# A nanobody against a Deferribacter STAS/SEC14 domain-containing protein

The nanobody covers a patch of this Deferribacter STAS/SEC14 domain-containing protein where largely nonpolar strand residues meet the end of a helix and the loop after it. All structures and binding effects here are computed rather than measured, so they may be mistaken.

Target sequence: MDRLQVISHKGKTIIYLDFSKATPMEFYQLIEEGKKVISSLQKGSVYTLVNVTDLMGGKEQQLALKDFAEHNKPFVKVGAVVGVTGWRKAVYSLILRLTGRKNLKLCNTLEEAKDWLATQ

Starting nanobody: EVQLVESGGGLVQPGGSLRLSCAASGRTSRIKAMGWFRQAPGKGRELVASIFANADPAYYPDSVEGRFTISRDNAKRMVYLQMNSLRAEDTAVYYCAASKTYIIIDNADYWGQGTQVTVSS

Numbering is sequential along each chain and follows no antibody scheme. In the binder's CDR2, F52 rests on target V6, T13 and L41, while the A58 backbone hydrogen-bonds to that of target Q42. In CDR3, Y102 covers target L4, Q5, V6 and V37, and I103 meets the target helix at K36 and V37. CDR1 adds a salt bridge from K32 to target D2.

Each step edits the current lead, the best binder so far, and is judged against it.

## The helix and the loop beyond it

Step 1. True or false: I105K and D106Y in CDR3 would favor binding?

Prediction: True, and both edits are kept. K105 settles against target S40, which isoleucine only grazed. Lysine's flexible chain and charged tip may suit this polar helix end. Position 106 has no lasting contact before or after.

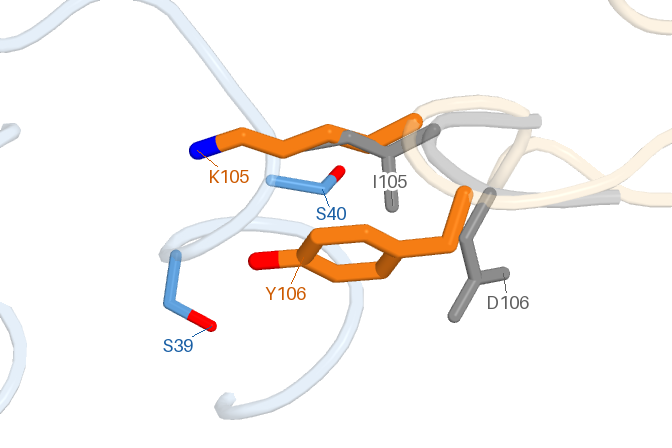
I105K and D106Y near target S39 and S40, with old side chains gray, new ones orange and target residues blue. Here and below, any dashes link polar atoms that lie close in one sampled model; the discussion ignores those that don't recur across predictions.

Step 2. What do R30S, A58T and I103A, one in each CDR, mean for target engagement?

Prediction: Probably stronger engagement, and all three carry forward. T58 keeps the backbone bond to target Q42 and adds packing against L41. A103 still touches target K36 and V37, and its smaller size may let CDR3 settle differently: binder Y106 now lies against target K36 and S39, hydrogen-bonding to the latter. Binder Y102 gives up target Q5 and its bond to the V6 backbone. Position 30 stays out of contact.

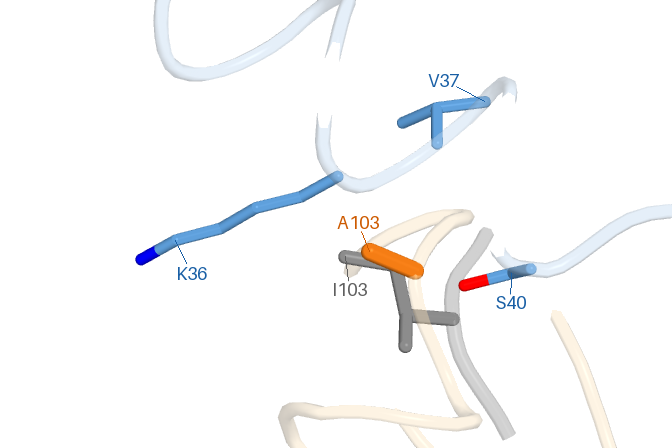
I103A beside target K36, V37 and S40.

## The nonpolar patch and its rim

Step 3. How do F52V, A55F and T58A in CDR2 affect the thermodynamic favorability of binding?

Prediction: It goes down, so the current lead stands. F55 takes over target V6, T13, I15 and L41 from F52, while V52 reaches only L41. A58 loses the backbone bond to target Q42, and the salt bridge to target D2 disappears. Moving the ring may shift the binder at a cost that new hydrogen bonds elsewhere do not repay.

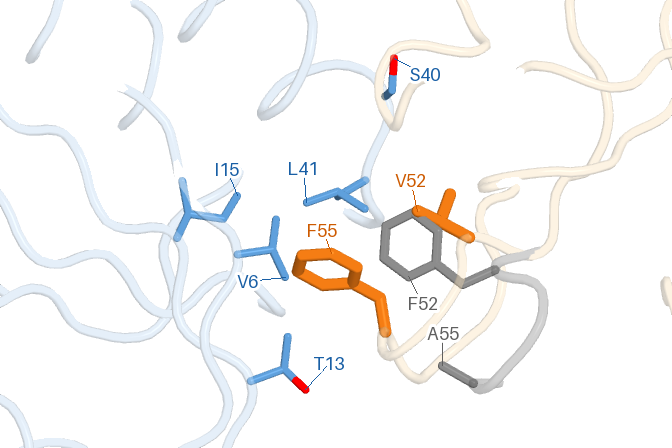
F52V and A55F near target V6, T13, I15 and L41, with the old binder laid onto the new pose.

Step 4. True or false: Y59A in CDR2, with Y102F and A103G in CDR3, would favor binding?

Prediction: False; they would be expected to disfavor it, and are dropped. A59 still meets target L41 and Q42, but F102 loses target L4 and G103 only brushes the helix. Binder F52 also slips off target T13 and I15. Glycine may leave too little at 103 to pack.

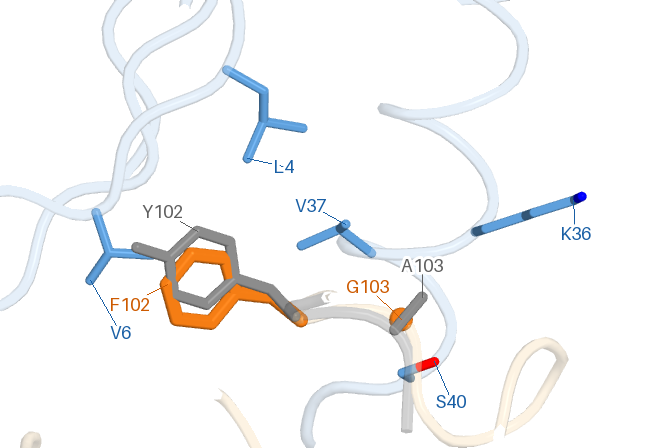
Y102F and A103G beside target L4, V6, K36 and V37.

Step 5. What consequence do F52Q, A103V and K105H have for engagement?

Prediction: Probably far weaker engagement, and the edits are discarded. No reliable bound arrangement emerges, so new contacts cannot be read. Polar glutamine is plausibly a poor replacement for a ring covering target V6, I15 and L41.

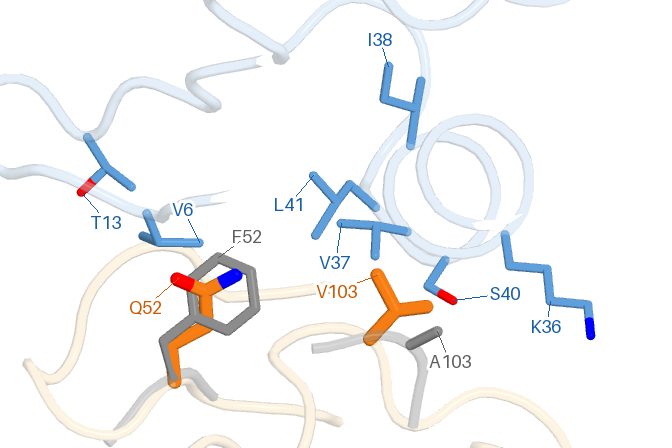
F52Q and A103V laid onto the earlier design's pose, near target V6, T13, K36, V37 and L41.

Step 6. How is the favorability of binding affected by Y102L and K105G in CDR3?

Prediction: It is computed to fall sharply, and neither edit stays. L102 touches target L4, V6 and V37, as tyrosine did. G105, however, lets go of target S40, and binder Y106 stops packing against target S39. Glycine may loosen the loop's hold on the helix, though losing the ring at 102 could also matter.

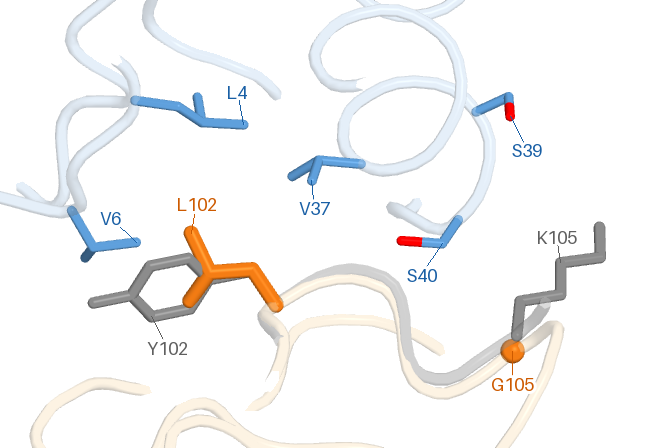
Y102L and K105G with target L4, V6, V37, S39 and S40.

Step 7. True or false: A33T, P57G and K105P, one in each CDR, would favor binding?

Prediction: False; modelled binding is much worse, and the current lead remains. Position 33 stays off the target, and G57 only skims target L41. P105 loses target S40, while binder T58 and Y106 lose their packing against target L41 and S39, respectively. Proline restricts a backbone and glycine frees it, so both loops may change shape.

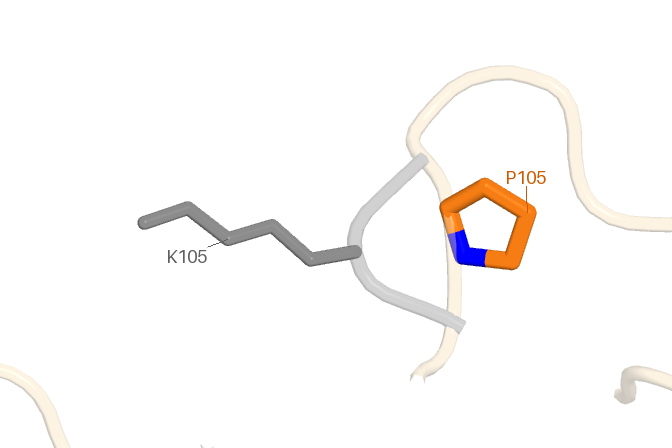
K105P, with the old binder laid onto the new pose and no target residue near enough to draw.

Step 8. What happens to engagement with F52Y in CDR2 and I104L and N107P in CDR3?

Prediction: It probably weakens greatly, so these are set aside. Y52 retains target V6 and L41 but loses T13 and I15, and the salt bridge to target D2 breaks. The added hydroxyl may fit this nonpolar patch badly. Positions 104 and 107 had little contact to lose, although proline could distort their loop.

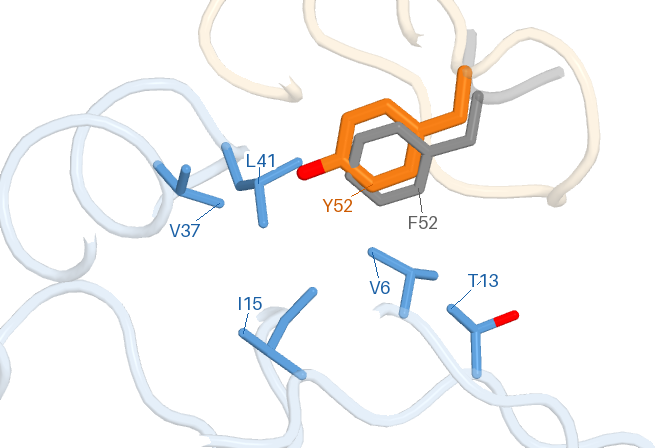
F52Y among target V6, T13, I15, V37 and L41.

Step 9. How do F52Y, Y102S and A103D change the favorability of binding?

Prediction: It is expected to drop steeply, and none is kept. The model finds no dependable placement, leaving only chemical inference. Serine removes the ring covering target L4, V6 and V37, and aspartate puts a charge beside nonpolar V37, even if target K36 is also near.

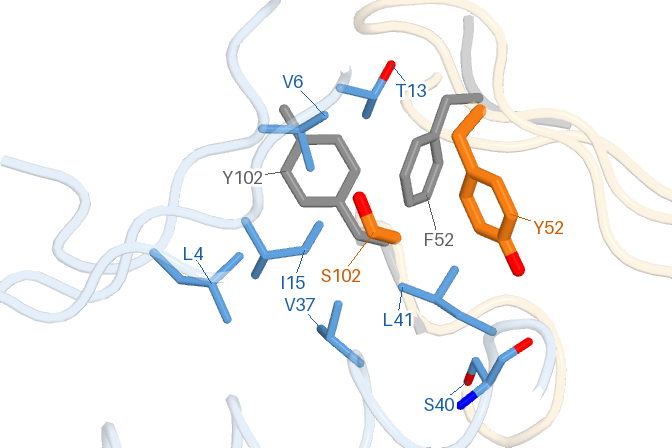
Y102S and F52Y laid onto the earlier design's pose, near target L4, V6, I15, V37 and L41.

Step 10. True or false: relative to the current lead, F52R, T58L and Y102V would favor binding?

Prediction: False; predicted binding is far poorer, and the lead is unchanged. The bound geometry is too uncertain to interpret. Both rings over the target strands are gone, and burying arginine's charge there would probably be costly.

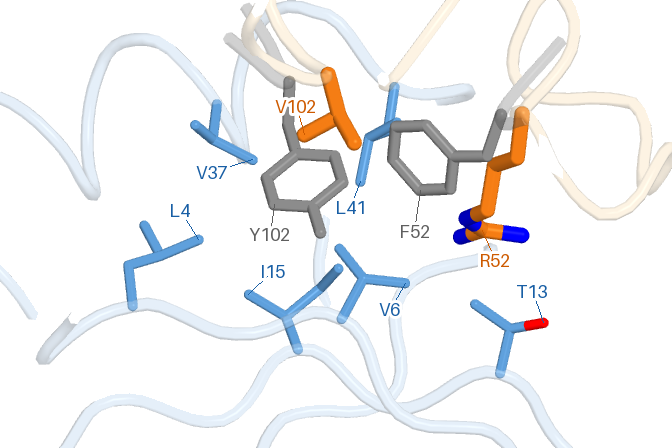
F52R and Y102V laid onto the earlier design's pose, near target L4, V6, T13, I15, V37 and L41.

## The polar edge of the interface

Step 11. What do Y102F, K105H and Y106M in CDR3 mean for engagement?

Prediction: Probably much weaker engagement, so all are dropped. F102 and H105 keep their predecessors' packing partners. M106 barely reaches target K36 and loses both the packing and the hydrogen bond at target S39. This points to the ring and hydroxyl of Y106, though that edit is not isolated.

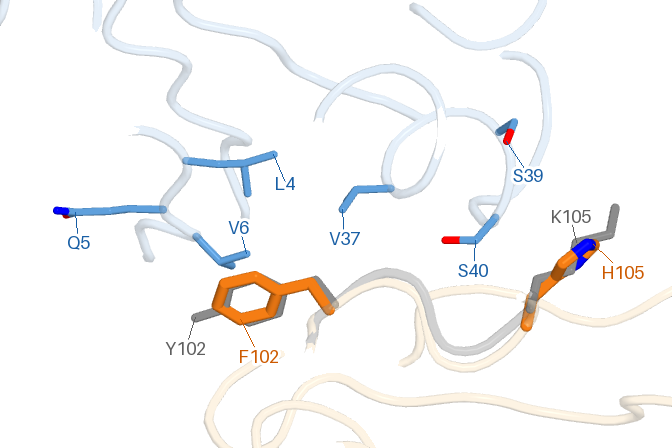
Y102F and K105H beside target L4, V6, V37, S39 and S40.

Step 12. How is the favorability of binding affected by K100R, N107D and A108V in CDR3?

Prediction: It goes up in the model, and this variant becomes the current lead. N107 only grazed target K36, whereas negatively charged D107 forms a salt bridge with it. Positions 100 and 108 have no lasting target contact before or after. The bridge is the visible change, but any of the three edits could contribute.

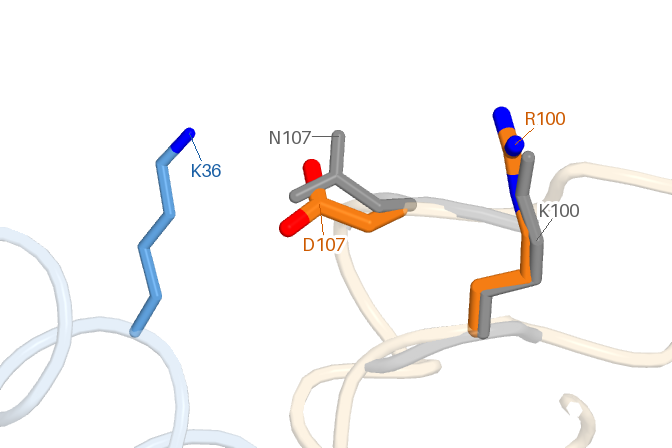
N107D and K100R, with target K36.

Step 13. True or false: A55G in CDR2, with K105R and D107N in CDR3, would favor binding?

Prediction: False; they are expected to disfavor it strongly, and are not kept. R105 still meets target S40 and adds a hydrogen bond to the S39 backbone. However, G55 loses target T13, binder F52 loses target T13 and I15, and both salt bridges vanish. One new bond apparently cannot offset these losses.

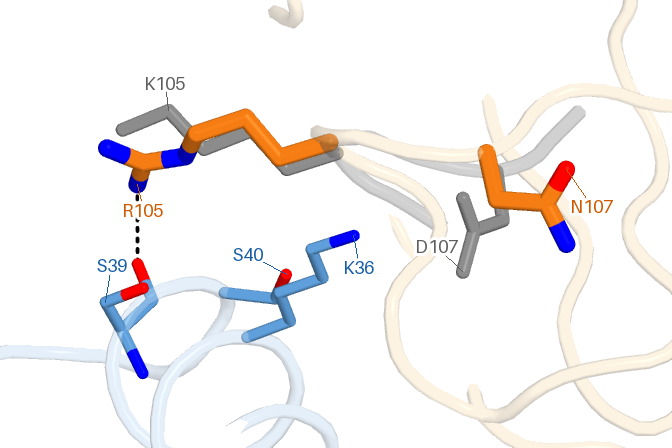
K105R and D107N near target K36, S39 and S40.

Step 14. What follows for engagement from P57R in CDR2 and T101S and K105R in CDR3?

Prediction: Probably far weaker engagement, so the current lead holds. Unlike proline, R57 reaches target L41 and hydrogen-bonds to S45. R105 again bonds to target S39, and position 101 stays out of contact. Yet binder F52 loses target T13 and I15, and binder T58 loses target L41. The extra polar contacts seem to come at the expense of central packing.

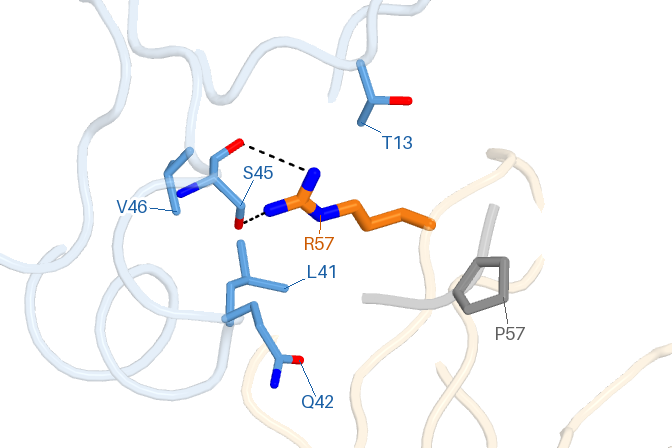
P57R near target T13, L41, Q42, S45 and V46.

Step 15. How do A33T in CDR1 and D107G in CDR3 affect the favorability of binding?

Prediction: It is computed to be essentially unaffected, and the current lead is retained. T33 makes no stable contact. G107 loses the bridge to target K36, and the bridge to target D2 also goes. New hydrogen bonds to target T13 and S39 may compensate, or the bridges may simply contribute little.

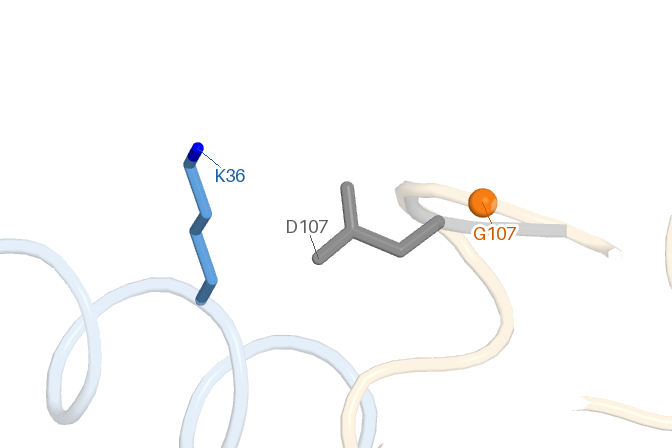
D107G beside target K36.

## The whole interface

The best design comes from step 12 and is predicted to bind far better than the start, with a confidently modelled interface. It carries R30S, A58T, K100R, I103A, I105K, D106Y, N107D and A108V.

Final nanobody: EVQLVESGGGLVQPGGSLRLSCAASGRTSSIKAMGWFRQAPGKGRELVASIFANADPTYYPDSVEGRFTISRDNAKRMVYLQMNSLRAEDTAVYYCAASRTYAIKYDVDYWGQGTQVTVSS

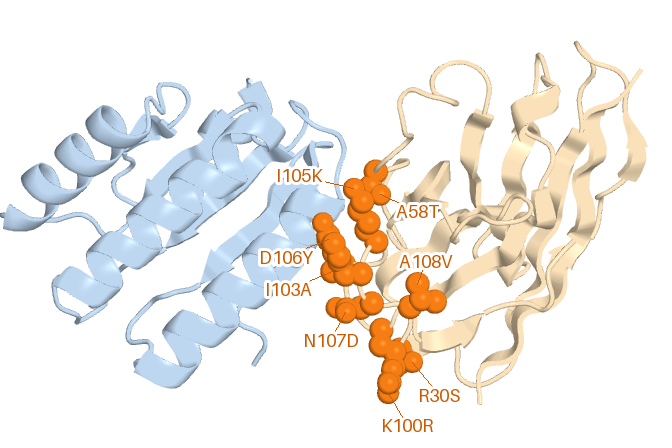
The final complex, with the target pale blue, the binder pale orange and side chains that differ from the start as orange spheres.

Because edits come in groups, preferences at single positions are inferences. On the target's nonpolar patch, the predictions favor the binder's aromatic F52 and Y102, flanked by small alanines at 55 and 103. Along the target loop, they favor binder T58, which packs against L41 while pairing backbones with Q42. At the helix, they favor binder K105 against target S40 and a tyrosine at 106 that both packs and hydrogen-bonds to target S39. An acidic residue at 107 complements target K36 but appears dispensable.

The predictions disfavor variants with polar, charged or smaller replacements for F52, those lacking a ring at 102 or 106, those with glycine at 55, 103 or 105, and those with proline at 105. They also disfavor gaining hydrogen bonds at the rim while F52 loses its hold on target T13 and I15.